Side-chain variants of a minibinder against a bacterial CobQ/CobB/MinD/ParA domain protein

A largely helical surface that mixes aromatic rings and prolines with charged side chains poses two chemical problems: covering its nonpolar parts, and compensating any polar group that loses water in the process. The site studied here, on a bacterial CobQ/CobB/MinD/ParA nucleotide binding domain-containing protein, was of this kind.

Target sequence: MRKILVTNNKGGCGKSTLATNLSAYFANEGNYTALADYDEQRSSLSWLENRPDKFSNILSINGCTDGLKFLPKNVEWLVIDAPARASSKELTYLVNHVDTILVPVMPSPIDMQASSHYISELLSKSKIKNRKTKVALIANRVKENTIIFDELDDYLENYKIPYIATLRETHNYIKSFQKGIGIHEMPPYIAWKDWEQWEPLIEWLDNC

Starting 71-residue minibinder: MAIRITRSQLLEIILAFDRAGRLHDEPIDEDKARLRTGSPILLFRFGDSWYYFDYAENAWFVTRDEGLRVL

Backbone model:
């Protein structure tokens, strides 16, 4: 079982959007996939409730009420949508339950600075320091032709963790989220640019 | 006949149509498309070929056969 935590303490970073799209991708590929929502706003659970029956099933887990106690052993991919404001204890608990952590960040100096303390705390956890759990950053909601991308590279060198993907700002994520689907389940002539941007992320996950 | 393709192969095909300026020439809206077996599909057309995702097989296919069932 592969176990992925999607986490950041900064609002508007696209945490639930990334978690739902990952789950949709793995399910669409034919994998037994579960999505656990630990966010008290329940955006991922609401997305699962809206998911049309013709799309590949994703096992819904209410992390806030049940944790992972009902997680079947034959699940192939588990995606965890973290609490928006996890305590240090909650963060340590979730880190200890996963092999992979994805941190979506907005590519602005202000948003990077707001997230820097959280990222530093995350990197201090023993499983990450001992390289038992892999961590990567994803630049999310990137507008075209932004110089901020170069500043993002300089900023990320200080954290010494891989920056593996750049995901654009597009209405495709809004439309797919409202429909209970992922971008890989949209018509390819609409979402092909987003499919292309996801390829490095998918490759990195497969190599972990 | 229908040939199974990967998502990466489909992306390369779409990129080729985009480079040729033909990606918008034949848009296909969502329909209640099904295989003759009754399996639901997501159906698209680019050039002379039909591309579809079979939700029962979790796989993409390409065919020139217009015998796909639409409900």
């Amino acid at each position: 079982m592969r176990k992925i935590l999607v986490t950041n303490n900064k609002g508007g970073c696209g945490k639930s959007t990334l978690a739902t799209n990952l789950s949709a991708y793995f399910a669409n590929e034919g994998n037994y996939t579960a999505l656990a929502d630990y966010d008290e706003q329940r955006s991922s659970l609401s997305w699962l409730e809206n998911r049309p029956d013709k799309f590949s099933n994703i096992l819904s887990i209410n992390g806030c009420t049940d944790g992972l106690k009902f997680l079947p052993k034959n699940v192939e991919w588990l995606v965890i949508d973290a609490p928006a404001r996890a305590s240090s204890k909650e963060l340590t608990y979730l880190v200890n339950h996963v092999d992979t952590i994805l941190v979506p960040v907005m590519p602005s100096p202000i948003d990077m600075q707001a997230s820097s303390h959280y990222i530093s705390e995350l990197l201090s956890k023993s499983k990450i320091k001992n390289r038992k759990t892999k961590v990567a950053l994803i630049a999310n909601r990137v507008k075209e032709n932004t110089i901020i991308f170069d500043e993002l590279d300089d900023y990320l060198e200080n954290y010494k963790i891989p920056y593996i993907a750049t995901l654009r700002e597009t209405h495709n994520y809004i439309k797919s989220f409202q429909k209970g689907i992922g971008i890989h389940e949209m018509p390819p002539y609409i979402a092909w640019k987003d499919w292309e941007q996801w390829e490095p992320l998918i490759e990195w996950l497969d190599n972990c | 006949m229908a040939i199974r393709i990967t998502r990466s192969q489909l992306l390369e095909i779409i990129l080729a149509f985009d480079r040729a300026g033909r990606l918008h020439d034949e848009p296909i809206d969502e329909d209640k498309a099904r295989l003759r077996t009754g399996s639901p599909i997501l159906l698209f057309r680019f050039g002379d070929s039909w591309y579809y995702f079979d939700y029962a097989e979790n796989a993409w296919f390409v065919t020139r056969d217009e015998g796909l069932r639409v409900l």

All structures were predictions, and every effect on binding was computed from them rather than measured. Each round was made from, and compared with, the best design so far, called the baseline. All changes were to binder residues.

Round 1. Leu15Phe/Phe46Arg/Phe53Asn replaced residues that lay against target Trp192, Tyr189 and Asn28, respectively. The variant was expected to be a much weaker binder. No reliable complex emerged; the loss of two aromatic contacts may have mattered, but no single change could be blamed.

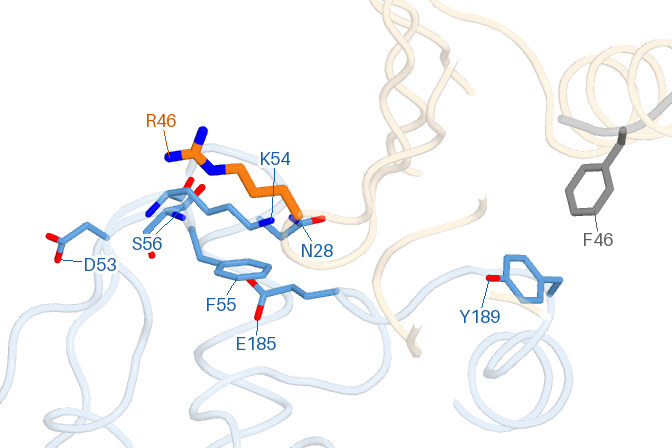
Phe46Arg laid onto the earlier design's pose near target Tyr189, with the old side chain gray, the new one orange and target residues blue. These views use one predicted model apiece and draw its polar contacts as dashes; some don't hold up in repeat predictions, and the text doesn't count them.

Round 2. Arg7Tyr altered a helix 1 residue that touched target Tyr25, His184 and Trp195, hydrogen-bonded to Asn28 and the His184 backbone, and formed a salt bridge with Glu29. It was predicted to impair binding severely. The binder could not be placed with confidence, perhaps because a neutral ring cannot reproduce arginine's charge and multiple hydrogen bonds.

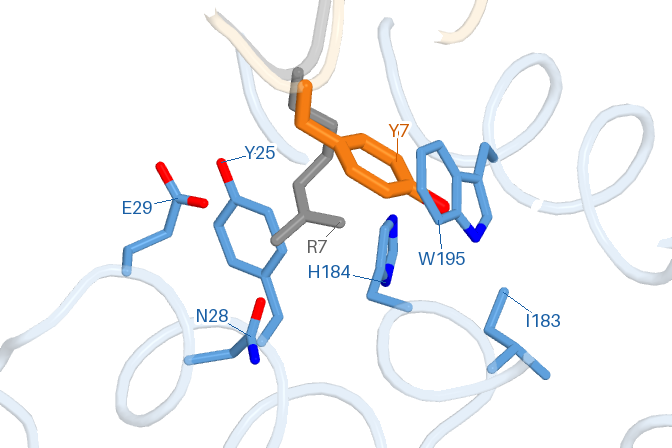
Arg7Tyr laid onto the earlier design's pose, with target Tyr25, Glu29 and His184.

Round 3. Leu11Arg changed a helix 1 residue resting on target Trp192, Trp195 and Glu196. A large reduction in affinity was expected, and no dependable pose was found. Despite the nearby glutamates, a position against two tryptophans probably suited a nonpolar side chain.

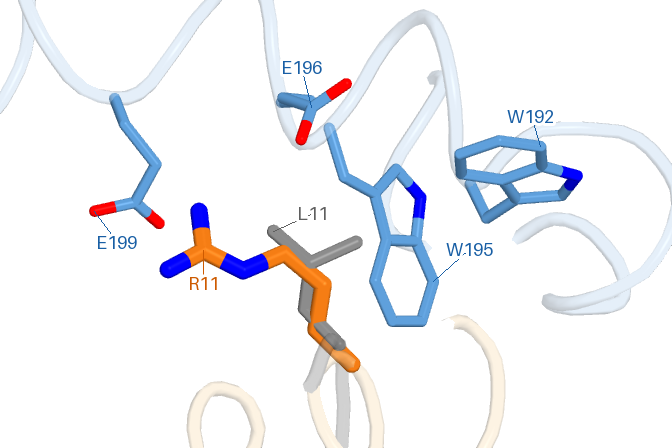
Leu11Arg with target Trp192, Trp195 and Glu196.

Round 4. Ser8Arg lengthened a helix 1 residue that only grazed target Glu199. The change was predicted to improve binding and entered the baseline. Binder Arg8 and Arg7 both formed salt bridges with Glu199, the likely source of the gain. Arg7 also traded its hydrogen bond to the target His184 backbone for one to target Tyr25.

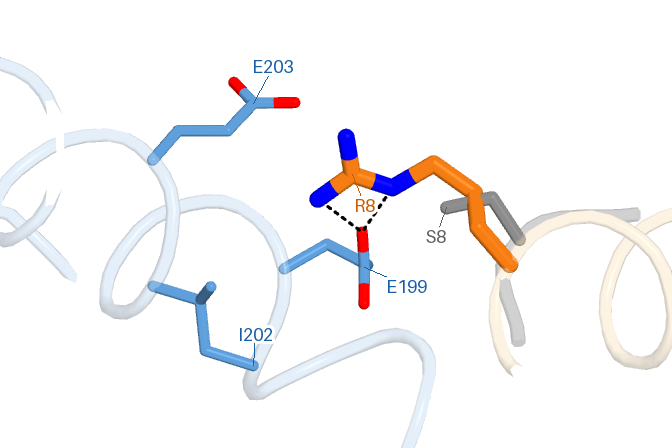
Ser8Arg with target Glu199, Ile202 and Glu203.

Round 5. Arg7Pro replaced the arginine that now paired with target Glu29 and Glu199 and lay against Tyr25, His184 and Trp195. A far weaker binder was expected. No credible complex was obtained; proline offers no charge and may also have distorted helix 1.

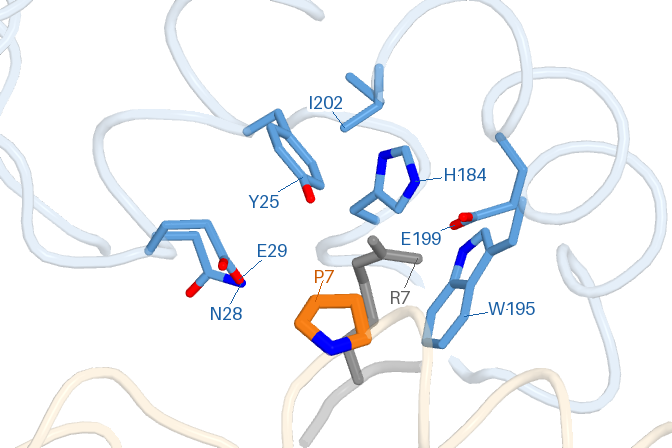
Arg7Pro with target Glu29, Trp195 and Glu199.

Round 6. Asp25Phe changed a loop residue with no persistent target contact. It was expected to enhance affinity greatly and was carried forward. The new ring settled against target Tyr189 and Trp192, and binder Leu42 also reached Tyr189. Covering both aromatics apparently outweighed the contacts lost by binder Leu10 and Ile14 with target Pro188, and by binder Leu11 with Trp192.

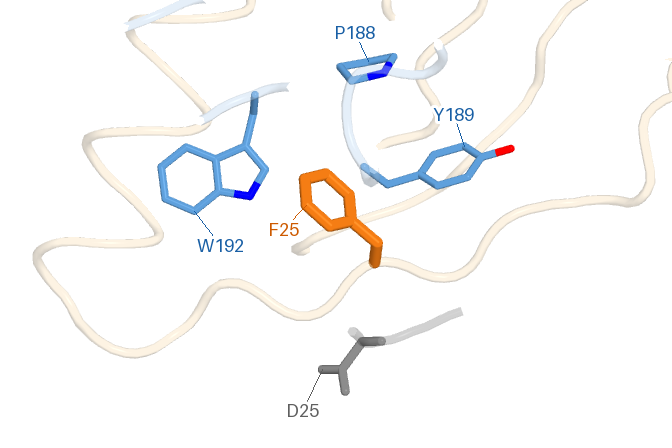
Asp25Phe with target Pro188, Tyr189 and Trp192.

Round 7. Pro40Glu put an acid at a loop position that did not steadily touch the target. Predicted binding was essentially unchanged, and the baseline stood. Glu40 formed a salt bridge with target Lys54, whose benefit may have been offset by the cost of desolvating the charges.

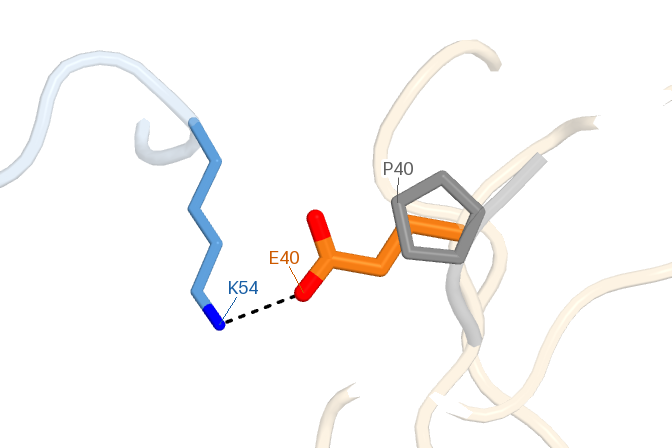
Pro40Glu with target Lys54.

Round 8. Phe44Val shortened a strand 1 residue lying on target Pro188 and Tyr189. This was predicted to impair binding. Valine touched both but presumably covered less surface. Binder Leu42 also lost Tyr189, although Arg7 regained its hydrogen bond to the target His184 backbone.

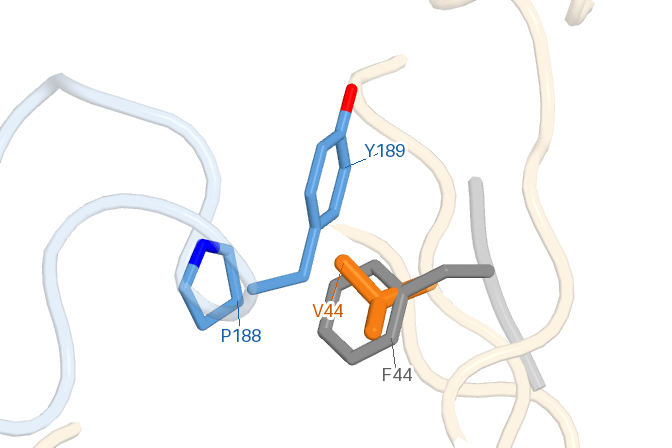
Phe44Val with target Pro188 and Tyr189.

Round 9. Leu15Ile/Phe25Leu/Phe44Tyr changed the leucine against target Trp192 and Glu196, the loop ring on Tyr189 and Trp192, and the strand ring on Pro188 and Tyr189. Affinity was expected to fall sharply. Ile15 kept its partners, but Leu25 lost Trp192 and Tyr44 exchanged Tyr189 for target Pro187. Binder Leu42 also left Tyr189, while Leu11 regained Trp192. Thinner coverage of the aromatic pair was a plausible shared cause.

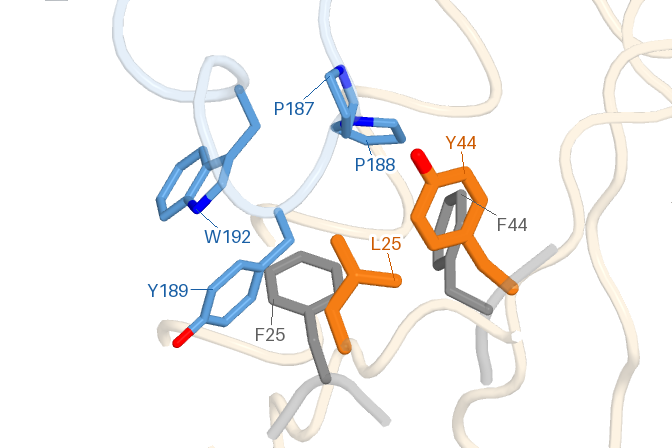
Phe44Tyr and Phe25Leu with target Pro187, Pro188, Tyr189 and Trp192.

Round 10. Ile14Ala/Leu23Ala/Leu42Arg altered two residues touching target Trp192 and a strand 1 leucine on Pro187 and Tyr189. Together they were predicted to impair binding greatly, and the pose became uncertain. Uncovering the tryptophan, placing a charge beside nonpolar rings, or both could have been responsible.

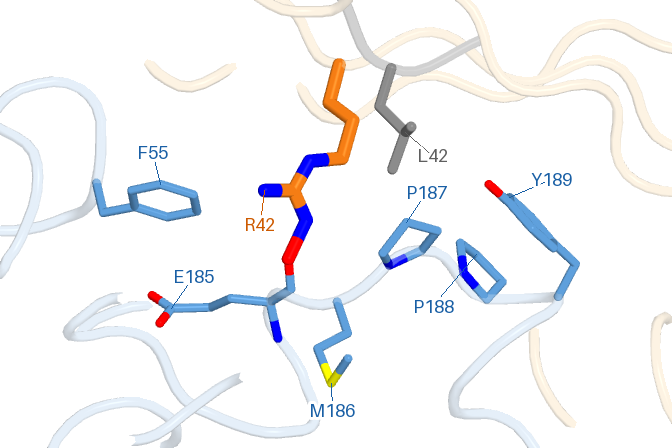
Leu42Arg with target Pro187, Pro188 and Tyr189.

Round 11. Phe25Leu/Pro27Phe/Phe44Ile changed three residues around target Tyr189, of which the first also touched Trp192 and the last Pro188. The result was expected to be a much weaker binder. Leu25 lacked the Trp192 contact, and binder Ile44 and Leu42 lost Tyr189. Phe27 met Tyr189 as proline had, apparently without compensating for the two rings removed.

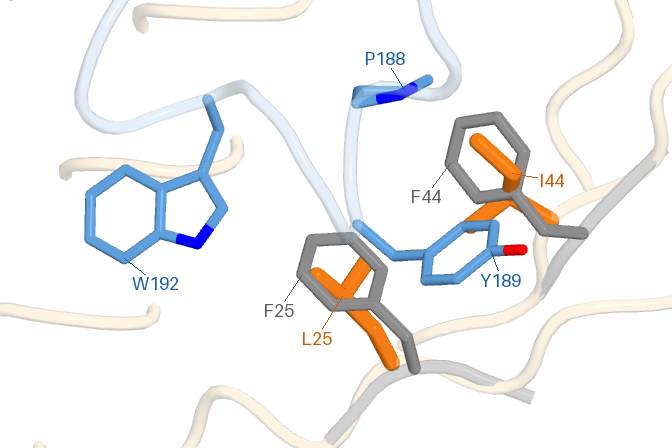
Phe25Leu and Phe44Ile with target Pro188, Tyr189 and Trp192.

Round 12. Arg7Lys/Phe25Gly/Glu30Arg replaced the arginine contacting target Glu29, His184 and Trp195, the ring on Tyr189 and Trp192, and a loop residue brushing Pro187. The combination was expected to reduce affinity markedly. Lys7 kept those partners and hydrogen-bonded to target Asn28, whereas Gly25 and Arg30 made no stable contact, and helix 1 packing shifted. The missing ring was the likeliest cause, though it was not tested alone.

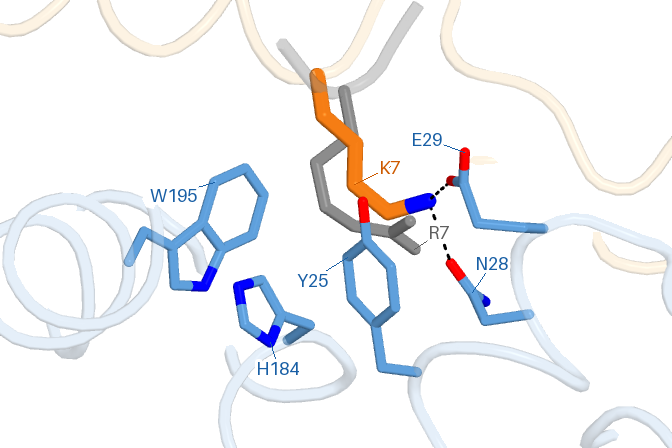
Arg7Lys with target Asn28, Glu29, His184 and Trp195.

Round 13. Arg7Leu/Leu15Phe/Leu23Ala changed the arginine paired with target Glu29 and two leucines bordering Trp192. Severely impaired binding was predicted, with no trustworthy pose. This was consistent with earlier losses of charge at position 7, although altered packing around Trp192 could also have contributed.

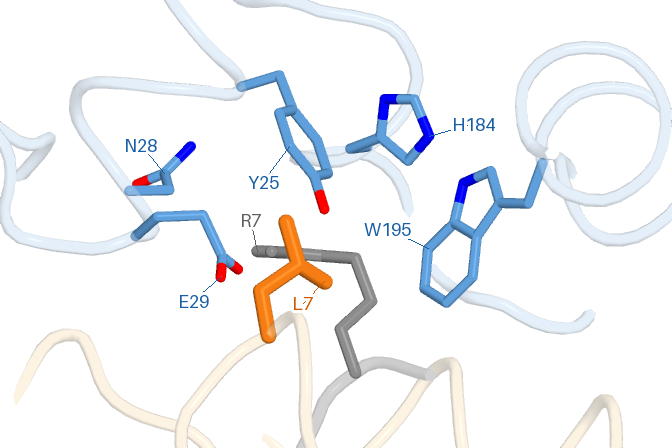
Arg7Leu with target Glu29, His184 and Trp195.

Round 14. Leu15Lys/Pro27Val/Ala33Val involved the leucine on target Trp192 and Glu196, a loop proline on Tyr189, and a loop alanine without a steady partner. The variant was expected to be a comparable binder and was not retained. Lys15 kept its packing and added a salt bridge to Glu196, Val27 still touched Tyr189, and binder Leu11 regained Trp192. Preserved packing probably explained the tolerance.

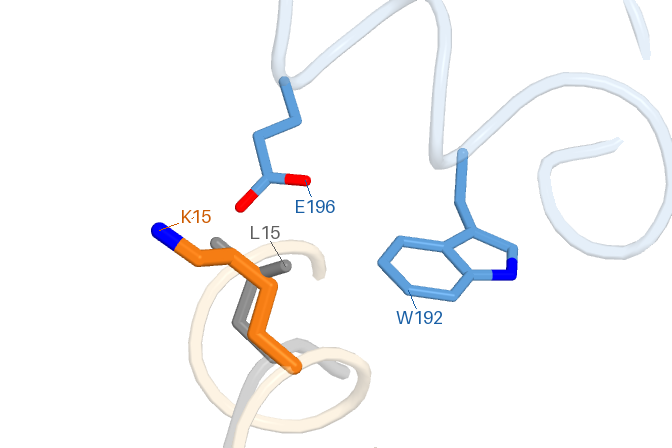
Leu15Lys with target Trp192 and Glu196.

Round 15. Phe25His exchanged the ring spanning target Tyr189 and Trp192 for a smaller, more polar one. It was expected to reduce affinity. His25 reached only Tyr189, which binder Leu42 no longer touched. New contacts from binder Glu30 and Phe46 to Tyr189, and from Ile14 to target Pro188, seemingly could not replace the coverage of Trp192.

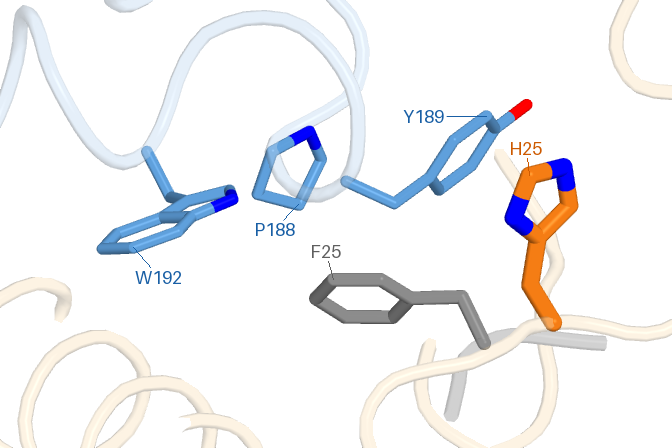
Phe25His with target Tyr189 and Trp192.

Round 16. Leu42Phe enlarged the strand 1 residue beside target Pro187 and Tyr189. A weaker binder was predicted. Phenylalanine had the same partners, so the contacts did not explain the result.

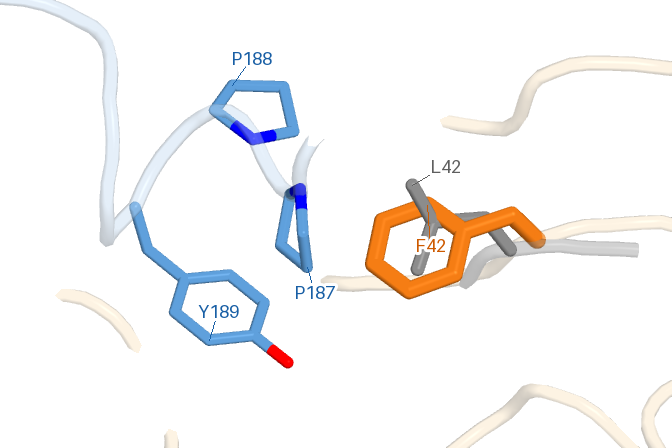
Leu42Phe with target Pro187 and Tyr189.

Round 17. Pro40Glu/Phe46Leu/Arg69Phe changed two loop residues and strand 1 position 46, none in steady contact with the target. The set was predicted to improve binding and became the baseline. Glu40 paired with target Lys54, while Leu46 and Phe69 remained without steady partners. Binder Arg7 lost its salt bridge to target Glu29, and Leu42 its contact with target Tyr189. Since Pro40Glu alone had been neutral, the gain presumably required at least one other change, for reasons the contacts did not reveal.

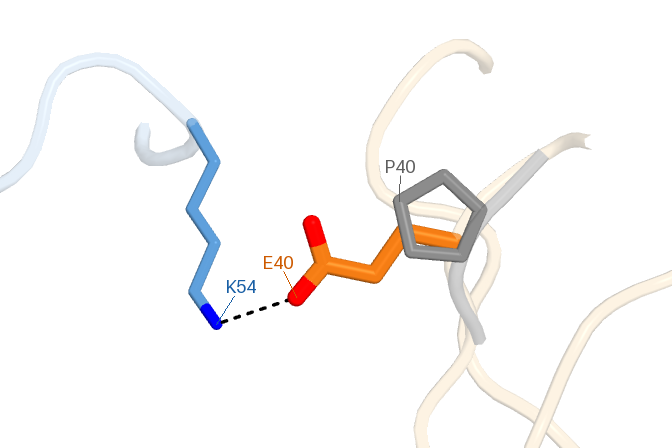
Pro40Glu shown with target Lys54.

Round 18. Leu11Phe/Leu23Met/Asn58Asp altered the leucine on target Trp195, Glu196 and Glu199, the leucine on Trp192, and a strand 3 asparagine hydrogen-bonded to target Ser56 and the Asn28 backbone. Reduced affinity was expected. Phe11 and Met23 kept their partners, but Asp58 lost the backbone bond, probably because aspartate lacks an amide donor. Binder Leu15 and Trp60 also parted from target Glu196 and Trp195, respectively, possibly through crowding.

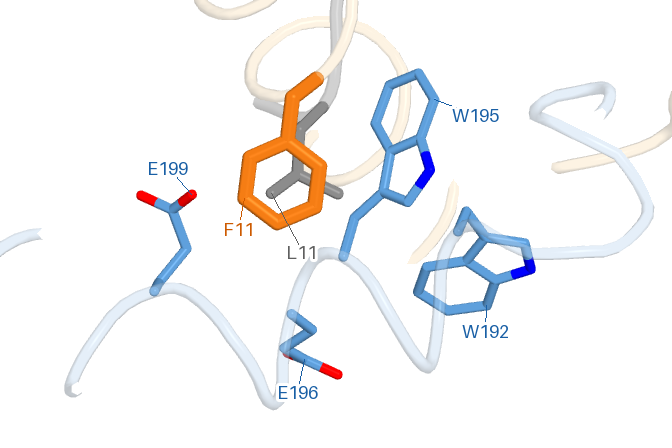
Leu11Phe with target Trp195, Glu196 and Glu199.

The best design came from round 17 and carried Ser8Arg/Asp25Phe/Pro40Glu/Phe46Leu/Arg69Phe. Its interface was modelled with confidence, and it was expected to be a much stronger binder than the start.

Final sequence: MAIRITRRQLLEIILAFDRAGRLHFEPIDEDKARLRTGSEILLFRLGDSWYYFDYAENAWFVTRDEGLFVL

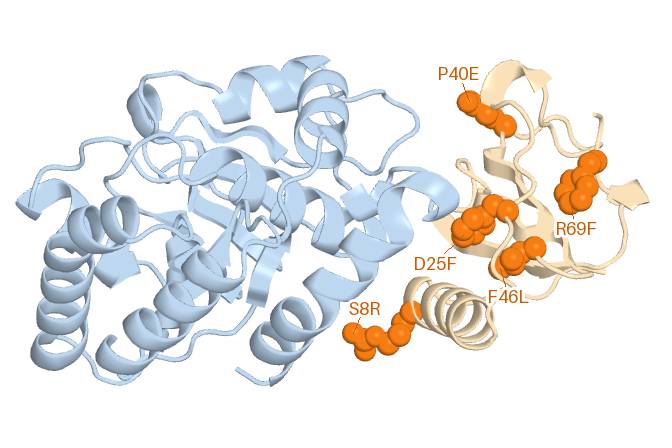
The final complex, with the target pale blue, the binder pale orange and side chains differing from the start as orange spheres.

Overall, the predictions favored broad nonpolar coverage of target Pro188, Tyr189, Trp192 and Trp195. Phenylalanine was preferred at binder positions 25 and 44, where each ring spanned two target residues, supported by binder Leu10, Leu11, Ile14, Leu23 and Trp60. Around this patch, they favored arginines at positions 7 and 8 facing target Glu199 and, less certainly, asparagine at 58 for its two hydrogen bonds. Lysine at 15 and valine at 27 were tolerated together, and an added salt bridge did not guarantee a predicted gain. The predictions argued against uncharged residues at 7, arginine at 11, smaller side chains at 25 or 44, and phenylalanine in place of Leu42.